# Fitting a minibinder to an acidic and aromatic site on a barstar domain

This site asks a binder to handle two kinds of chemistry at once. Several aspartates, whose carboxylates are costly to take out of water, lie near a tryptophan, an isoleucine and glycine-containing loops. The target is a barstar (barnase inhibitor) domain-containing protein from Actinomycetes, and the binder is a helical miniprotein of 79 residues. All structures and binding effects here are computed, and none has been tested by experiment.

Target sequence: MTDSALVVDLRGRRIETLDGFWDAVTGPCGLPAWFGRNLDAWSDTIDGRGISAVVDRHPTLAVHVDRTGLFAGDRRDARALAATFDGVRNRLFVHPVRVRRHP

Starting binder: RRRDERDYRRLSEDQFIRVFARHLGETEDYVRDYFDRYVRRLGGDRSPEVRERIARRVLRATSPEYRDRVLDEFDRLLN

The two are predicted to dock like this:
């Protein structure tokens, strides 16, 4: 049992879709086999609680991703996913990647 | 054949908890904890309408394979 944040660091992982995001968080968040792989299920898990013993052991959640793939543009799915994080208990950190130099 | 998904309000809280626990592979205490926390979040109301709302939220969070198993048993209990 722990009283520190659950830190899920996904930097360096190629995440192109919401399905890719579910795959990436399944292990670190201890998602059960019956996890629905949708935004309602995710919101229930991190905000509602009672879904994952791993998540529930921690008072807060911090997820770190690179600004690539799913997170690189202004995509509807990325905005919807970000909206499930309240910014207080549950935080999503989208890290800028090295800007490619172009003439 | 009697098929009325809206009749899920006829199921008791204990029936919801037992069916979910059985088919999702969780303990009844763990599922009861979930229901109790959500009841508190909604102001303490344990009406059939609130129970159905909570149960439907769990169903939406559950993958189709497991959801179908739960719904099949709900239907059996209502028939």

In the starting model, binder residues Leu24, Glu26, Thr62, Ser63 and Tyr66 gather around target Trp34. The binder's Arg41, Arg57 and Arg60 form salt bridges with target Asp47, Asp44 and Asp40, respectively. Each mutant is made from, and compared with, the best design so far, called the parent.

## 1. S63W and Y66E

With S63W and Y66E, the modelled interface is plausibly less stable. In the parent, the loop residue Ser63 makes a backbone-to-backbone hydrogen bond with target Trp34, while Tyr66 on helix 4 rests against target Ala33 and Trp34. The mutant cannot be placed reliably on the target. Either the added bulk or the new negative charge could be responsible, and neither mutation is kept.

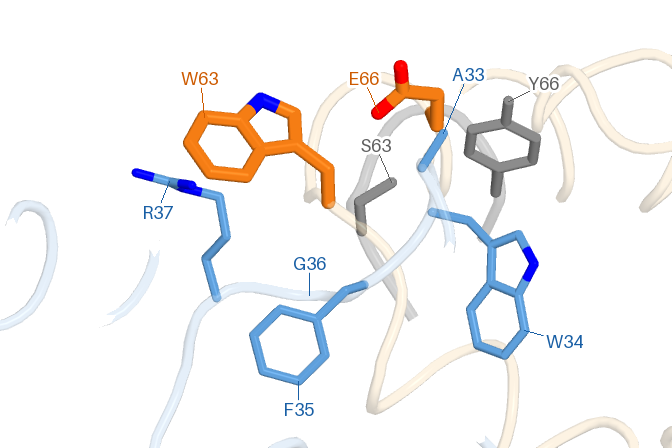
S63W and Y66E near target Ala33, Trp34 and Gly36, with old side chains in gray, new ones in orange and target residues in blue. Dashes in these pictures mark polar contacts in a single prediction; the text follows the consensus of the predictions, so the two can differ.

## 2. Y66I

For Y66I, the computed verdict is that it makes little difference. Isoleucine gives up the tyrosine's packing against target Ala33 and Trp34, and the binder shifts. Its Glu26 loses a hydrogen bond to target Trp34 while its Tyr30 gains one. Such exchanges may roughly cancel, and the parent stays.

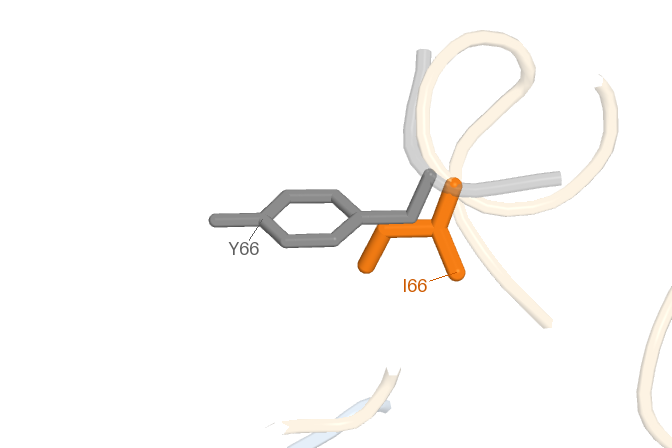
Y66I, with the old binder superimposed on the new pose.

## 3. Y38R

In silico, Y38R should raise affinity for the target. Tyr38, on binder helix 2, has no consistent partner across the interface, whereas arginine forms a salt bridge with target Asp44. A long, positive side chain seems to suit a position within reach of that carboxylate. This mutant becomes the parent.

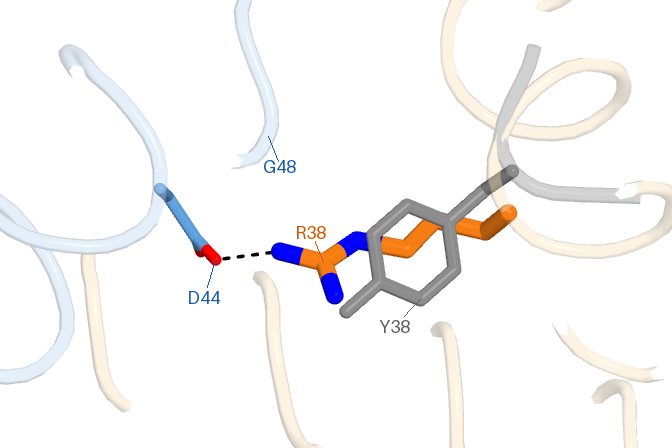
Y38R beside target Asp44 and Gly48.

## 4. R57E

After R57E, the interface is predicted to be less stable. The parent's Arg57, on helix 3, lies against target Asp40 and Asp44 and forms salt bridges with both. Glutamate would face those acids with a charge like their own, which probably explains why no dependable binding mode emerges. The parent keeps Arg57.

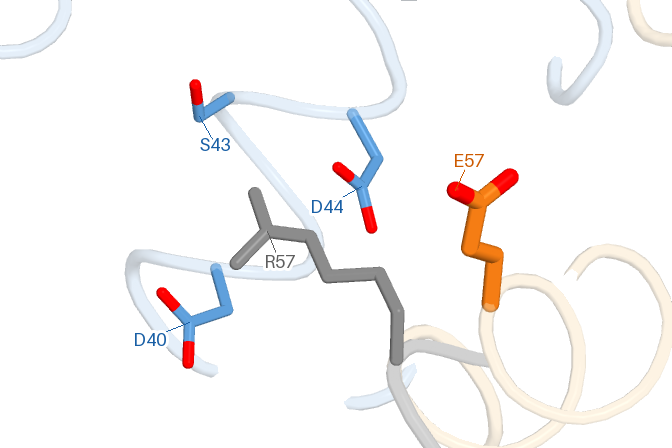
R57E with target Asp40, Ser43 and Asp44.

## 5. L24E

The prediction for L24E is strongly unfavorable. Leu24, on binder helix 1, sits against target Trp34, and the glutamate mutant has no well-defined position on the target. A carboxylate is presumably a poor substitute for hydrocarbon beside the indole ring, where it would have to shed water. The mutation is dropped.

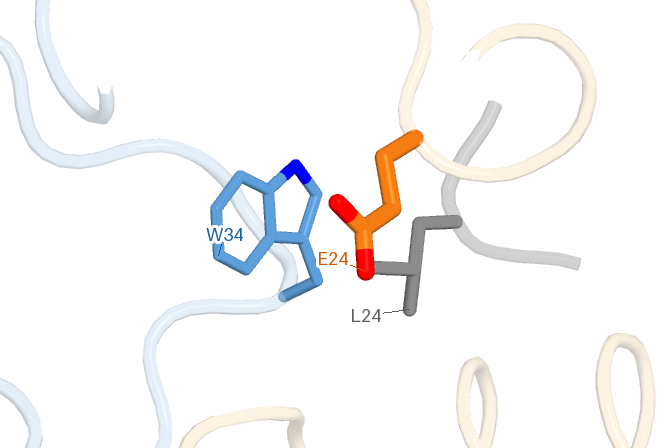
L24E next to target Trp34.

## 6. R41K

R41K is expected to leave affinity about where it is. In the parent, Arg41 on helix 2 hydrogen-bonds to the backbone of target Asp47 and lies against target Gly48, but also approaches the positive target Arg89. Lysine only grazes target Asp47 and Gly48, and binder Arg60 loses its salt bridge to target Asp40. Relief of repulsion might offset these losses. The parent is unchanged.

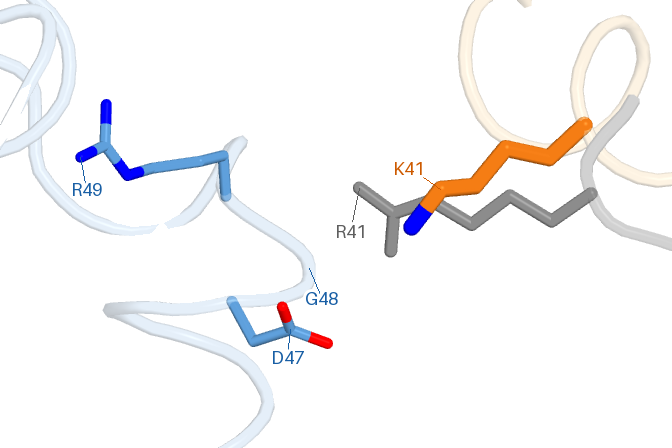
R41K alongside target Asp47, Gly48 and Arg49.

## 7. R37N and R41V

Together, R37N and R41V plausibly destabilize the modelled interface. The parent's Arg37, also on helix 2, brushes the target loop from Gly48 to Gly50, while its Arg41 engages target Asp47 and Gly48. Neither replacement keeps a lasting contact. Shorter reach and the loss of two positive charges are likely costs, though the two mutations cannot be separated here. Both arginines stay.

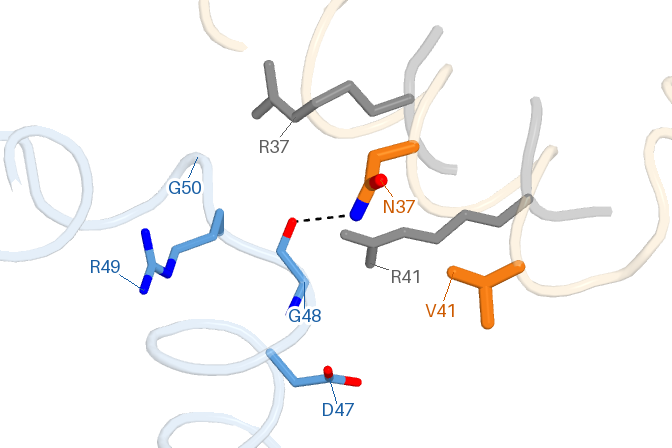
R37N and R41V beside the target segment from Asp47 to Gly50.

## 8. R37L

The computed verdict on R37L is detrimental. Although binder Arg37 only skims target Gly48, Arg49 and Gly50, replacing it with leucine leaves the binding mode uncertain. Such light contacts hardly explain the result, but longer-range attraction to an acidic surface might. The parent stands.

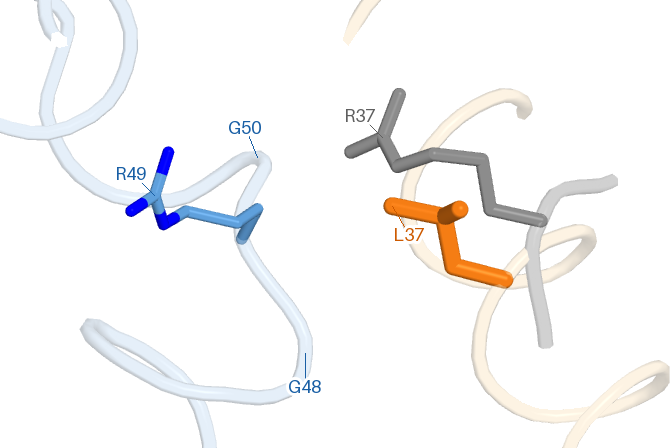
R37L near target Gly48, Arg49 and Gly50.

## 9. L24W and R57K

By prediction, L24W with R57K should raise affinity. Binder Trp24 packs against target Trp34 as leucine did, but offers a broader surface. Lys57 holds neither of the arginine's salt bridges to target Asp40 and Asp44. Elsewhere, binder Tyr30 gains packing against target Trp34, and binder Arg38 adds a hydrogen bond to the backbone of target Asp44.

Better enclosure of the target's indole may outweigh the lost ion pairs, although this mutant alone cannot assign the credit. Both mutations are carried forward.

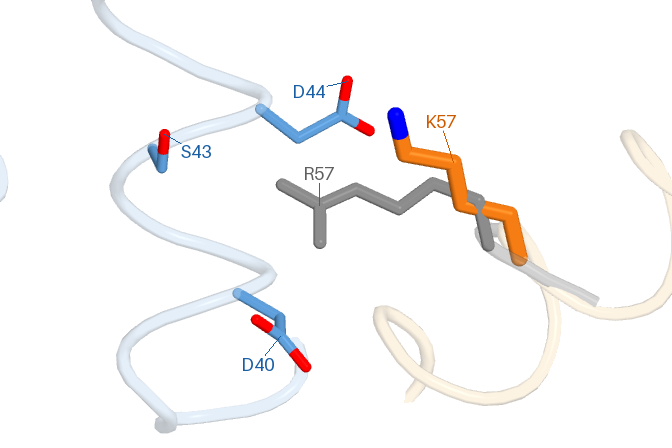
R57K with target Asp40, Ser43 and Asp44.

## 10. Y34Q and S63T

With Y34Q and S63T, the predicted interface is far less stable. The parent's Tyr34, on helix 2, hydrogen-bonds to target Asp44 and packs against both that residue and target Ile51. Glutamine could supply a hydrogen bond but has no ring, and a branched threonine might disturb the backbone bond from binder position 63 to target Trp34. The mutant gives no trustworthy complex in which to check either idea, and it is set aside.

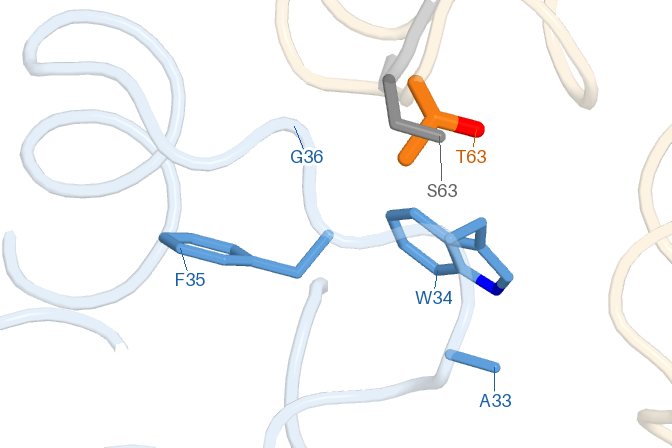
S63T beside target Ala33, Trp34, Phe35 and Gly36.

## 11. T62V

T62V is computed to be strongly detrimental. The binder's loop residue Thr62 lightly touches target Trp34 and Gly36, whereas valine packs against that tryptophan, so the contacts do not account for the drop. Valine replaces a hydroxyl with a methyl group, and perhaps the loop needs the small polar group for its shape or solvation. Thr62 stays.

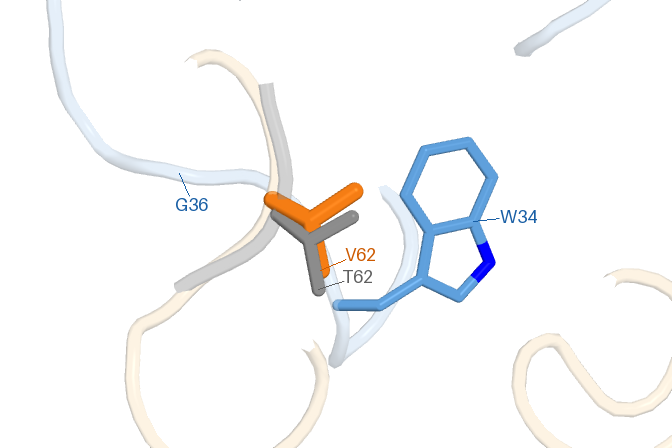
T62V with target Trp34 and Gly36.

## 12. A61M and T62L

In silico, A61M with T62L should lower affinity. Ala61, on binder helix 3, makes a backbone hydrogen bond with target Gly36 and sits against target Ala41. Methionine preserves both and also reaches target Asp40, Asp44 and Ile51, while Leu62 meets target Trp34. However, binder Glu26 loses its hydrogen bond to that tryptophan, and binder Tyr30 loses its packing there. The extra bulk may unsettle neighboring contacts, and neither mutation is kept.

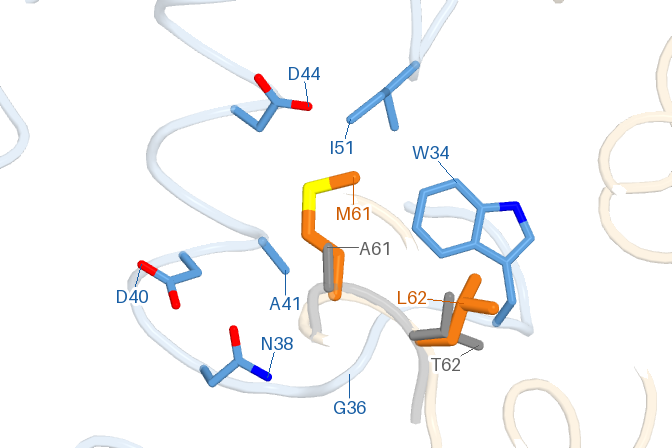
A61M and T62L among target Trp34, Gly36, Asp40, Ala41, Asp44 and Ile51.

## 13. R37I and R41E

After R37I and R41E, the modelled interface is plausibly much less stable. The parent's Arg37 lies against target Gly50, and its Arg41 hydrogen-bonds to the backbone of target Gly48. The mutant shifts, leaving its Ile37 just touching target Ala53 and its Glu41 close to target Asp56. Making this face of helix 2 more negative probably works against the acidic site. The parent is retained.

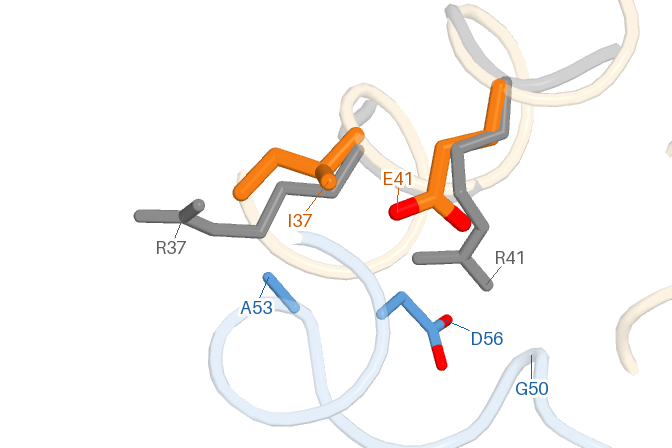
R37I and R41E near target Gly50, Ala53 and Asp56, with the old binder superimposed on the new pose.

## 14. W24L

The computed verdict on W24L is strongly detrimental. The parent's Trp24 rests against target Trp34, and with leucine restored the binder has no reliable placement. Because Lys57 remains, this isolates one half of mutant 9 and suggests that the larger ring supports that gain. The parent keeps Trp24.

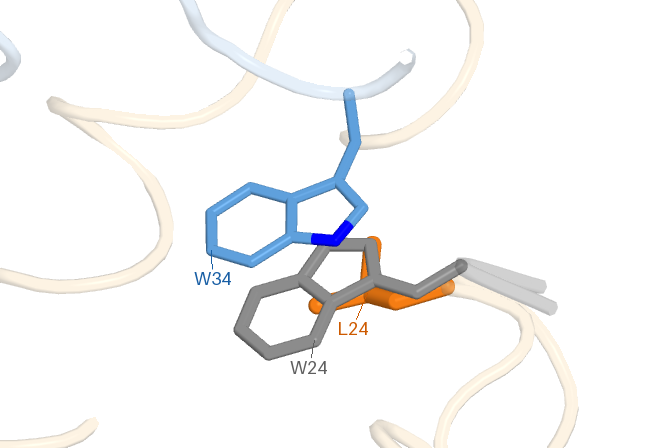
W24L beside target Trp34.

## 15. Y30F

Y30F is expected to raise affinity. Tyr30, on binder helix 2, packs against target Trp34 and Ile51 and hydrogen-bonds to the latter's backbone. Phenylalanine keeps both packing contacts and gives up the bond. The ring appears to be the useful part, and the hydroxyl may cost more to desolvate than its bond returns. This mutant becomes the parent.

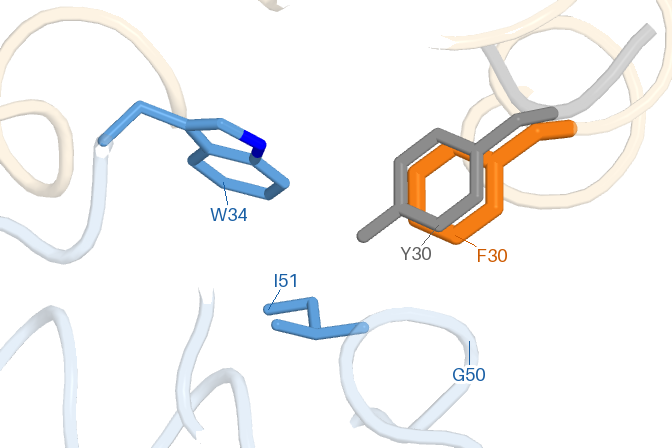
Y30F with target Trp34, Gly50 and Ile51.

## 16. W24L and V58L

With W24L and V58L, the interface is predicted to be far more stable. Val58, on binder helix 3, makes no persistent contact, but the longer leucine reaches target Trp34, against which binder Leu24 also packs. The binder gains further packing from Glu26 to target Trp34 and from Lys57 to target Asp44, plus a salt bridge from its Arg37 to target Asp56.

Compare mutant 14, where W24L alone fares badly. Leu58 may fill space that the smaller residue at 24 leaves open, although Phe30 also distinguishes the two mutants. Both mutations are carried forward.

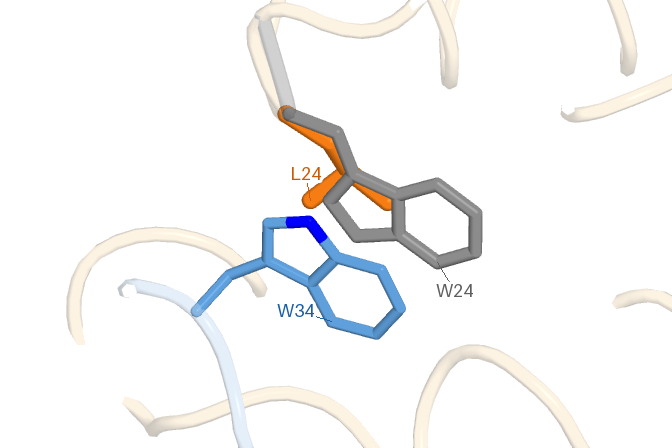
W24L next to target Trp34.

## 17. F30V and T62H

The prediction for F30V with T62H is strongly unfavorable. In the parent, Phe30 spans target Trp34 and Ile51, and Thr62 now also packs against that tryptophan. The mutant yields no convincing complex. Valine may leave a gap, histidine may crowd the loop, or both. Neither is kept.

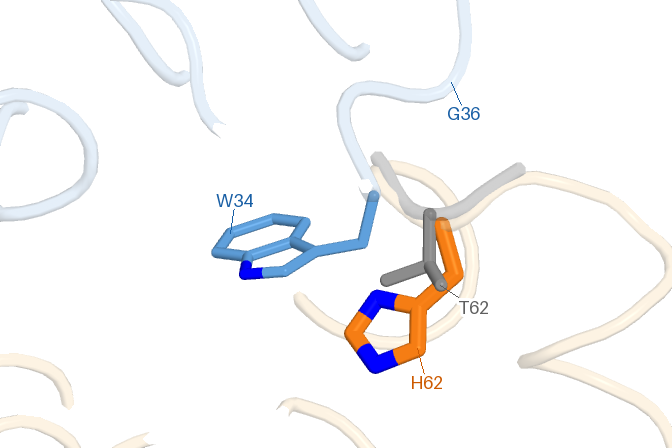
T62H near target Trp34 and Gly36.

## 18. D33N

In silico, D33N should not appreciably alter affinity. On binder helix 2, aspartate and asparagine alike make only glancing contact with target Gly50. The salt bridge from binder Arg37 to target Asp56 is lost without evident net cost. Position 33 seems peripheral, and the parent stays.

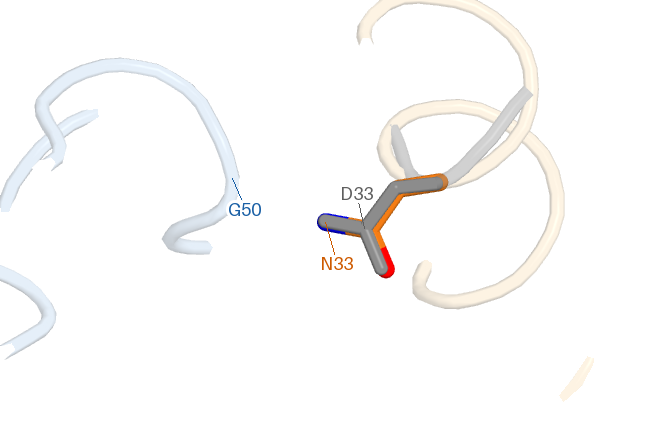
D33N beside target Gly50.

## The best design and what the target wants

Mutant 16 is the best of the series and is predicted to bind far better than the start, from which it differs by Y30F, Y38R, R57K and V58L. Its interface is modelled with confidence.

Final binder: RRRDERDYRRLSEDQFIRVFARHLGETEDFVRDYFDRRVRRLGGDRSPEVRERIARKLLRATSPEYRDRVLDEFDRLLN

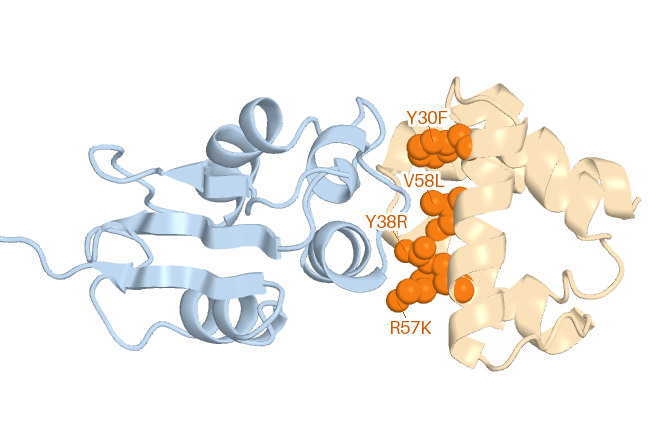
The final complex, with the target in pale blue, the binder in pale orange and side chains that differ from the start as orange spheres.

The predictions favor a closely fitted, largely nonpolar pocket around target Trp34. The binder supplies it with Leu24, Phe30 and Leu58, while its Glu26 and the backbone of its Ser63 add hydrogen bonds. Sizes are best chosen together, since the preferred residue at binder position 24 depends on the rest of the pocket. Binder Tyr66 also contributes packing, though isoleucine is tolerated there in the starting design.

Opposite the target's aspartates, the predictions favor long, positive side chains: arginine at binder positions 37 and 38, and arginine or lysine at 41 and 57, with Lys57 supported only alongside fuller packing around the target's tryptophan. Binder Arg60 pairs with target Asp40 and binder Tyr34 links target Asp44 and Ile51, but neither is varied alone.

The models argue against acidic residues at binder positions 24 and 57, and probably 41, and against stripping positive charge from helix 2. They also favor keeping the binder's small Ala61, Thr62 and Ser63, although only Thr62 is changed in isolation. In that stretch, a side chain can touch more of the target and still leave predicted binding weaker.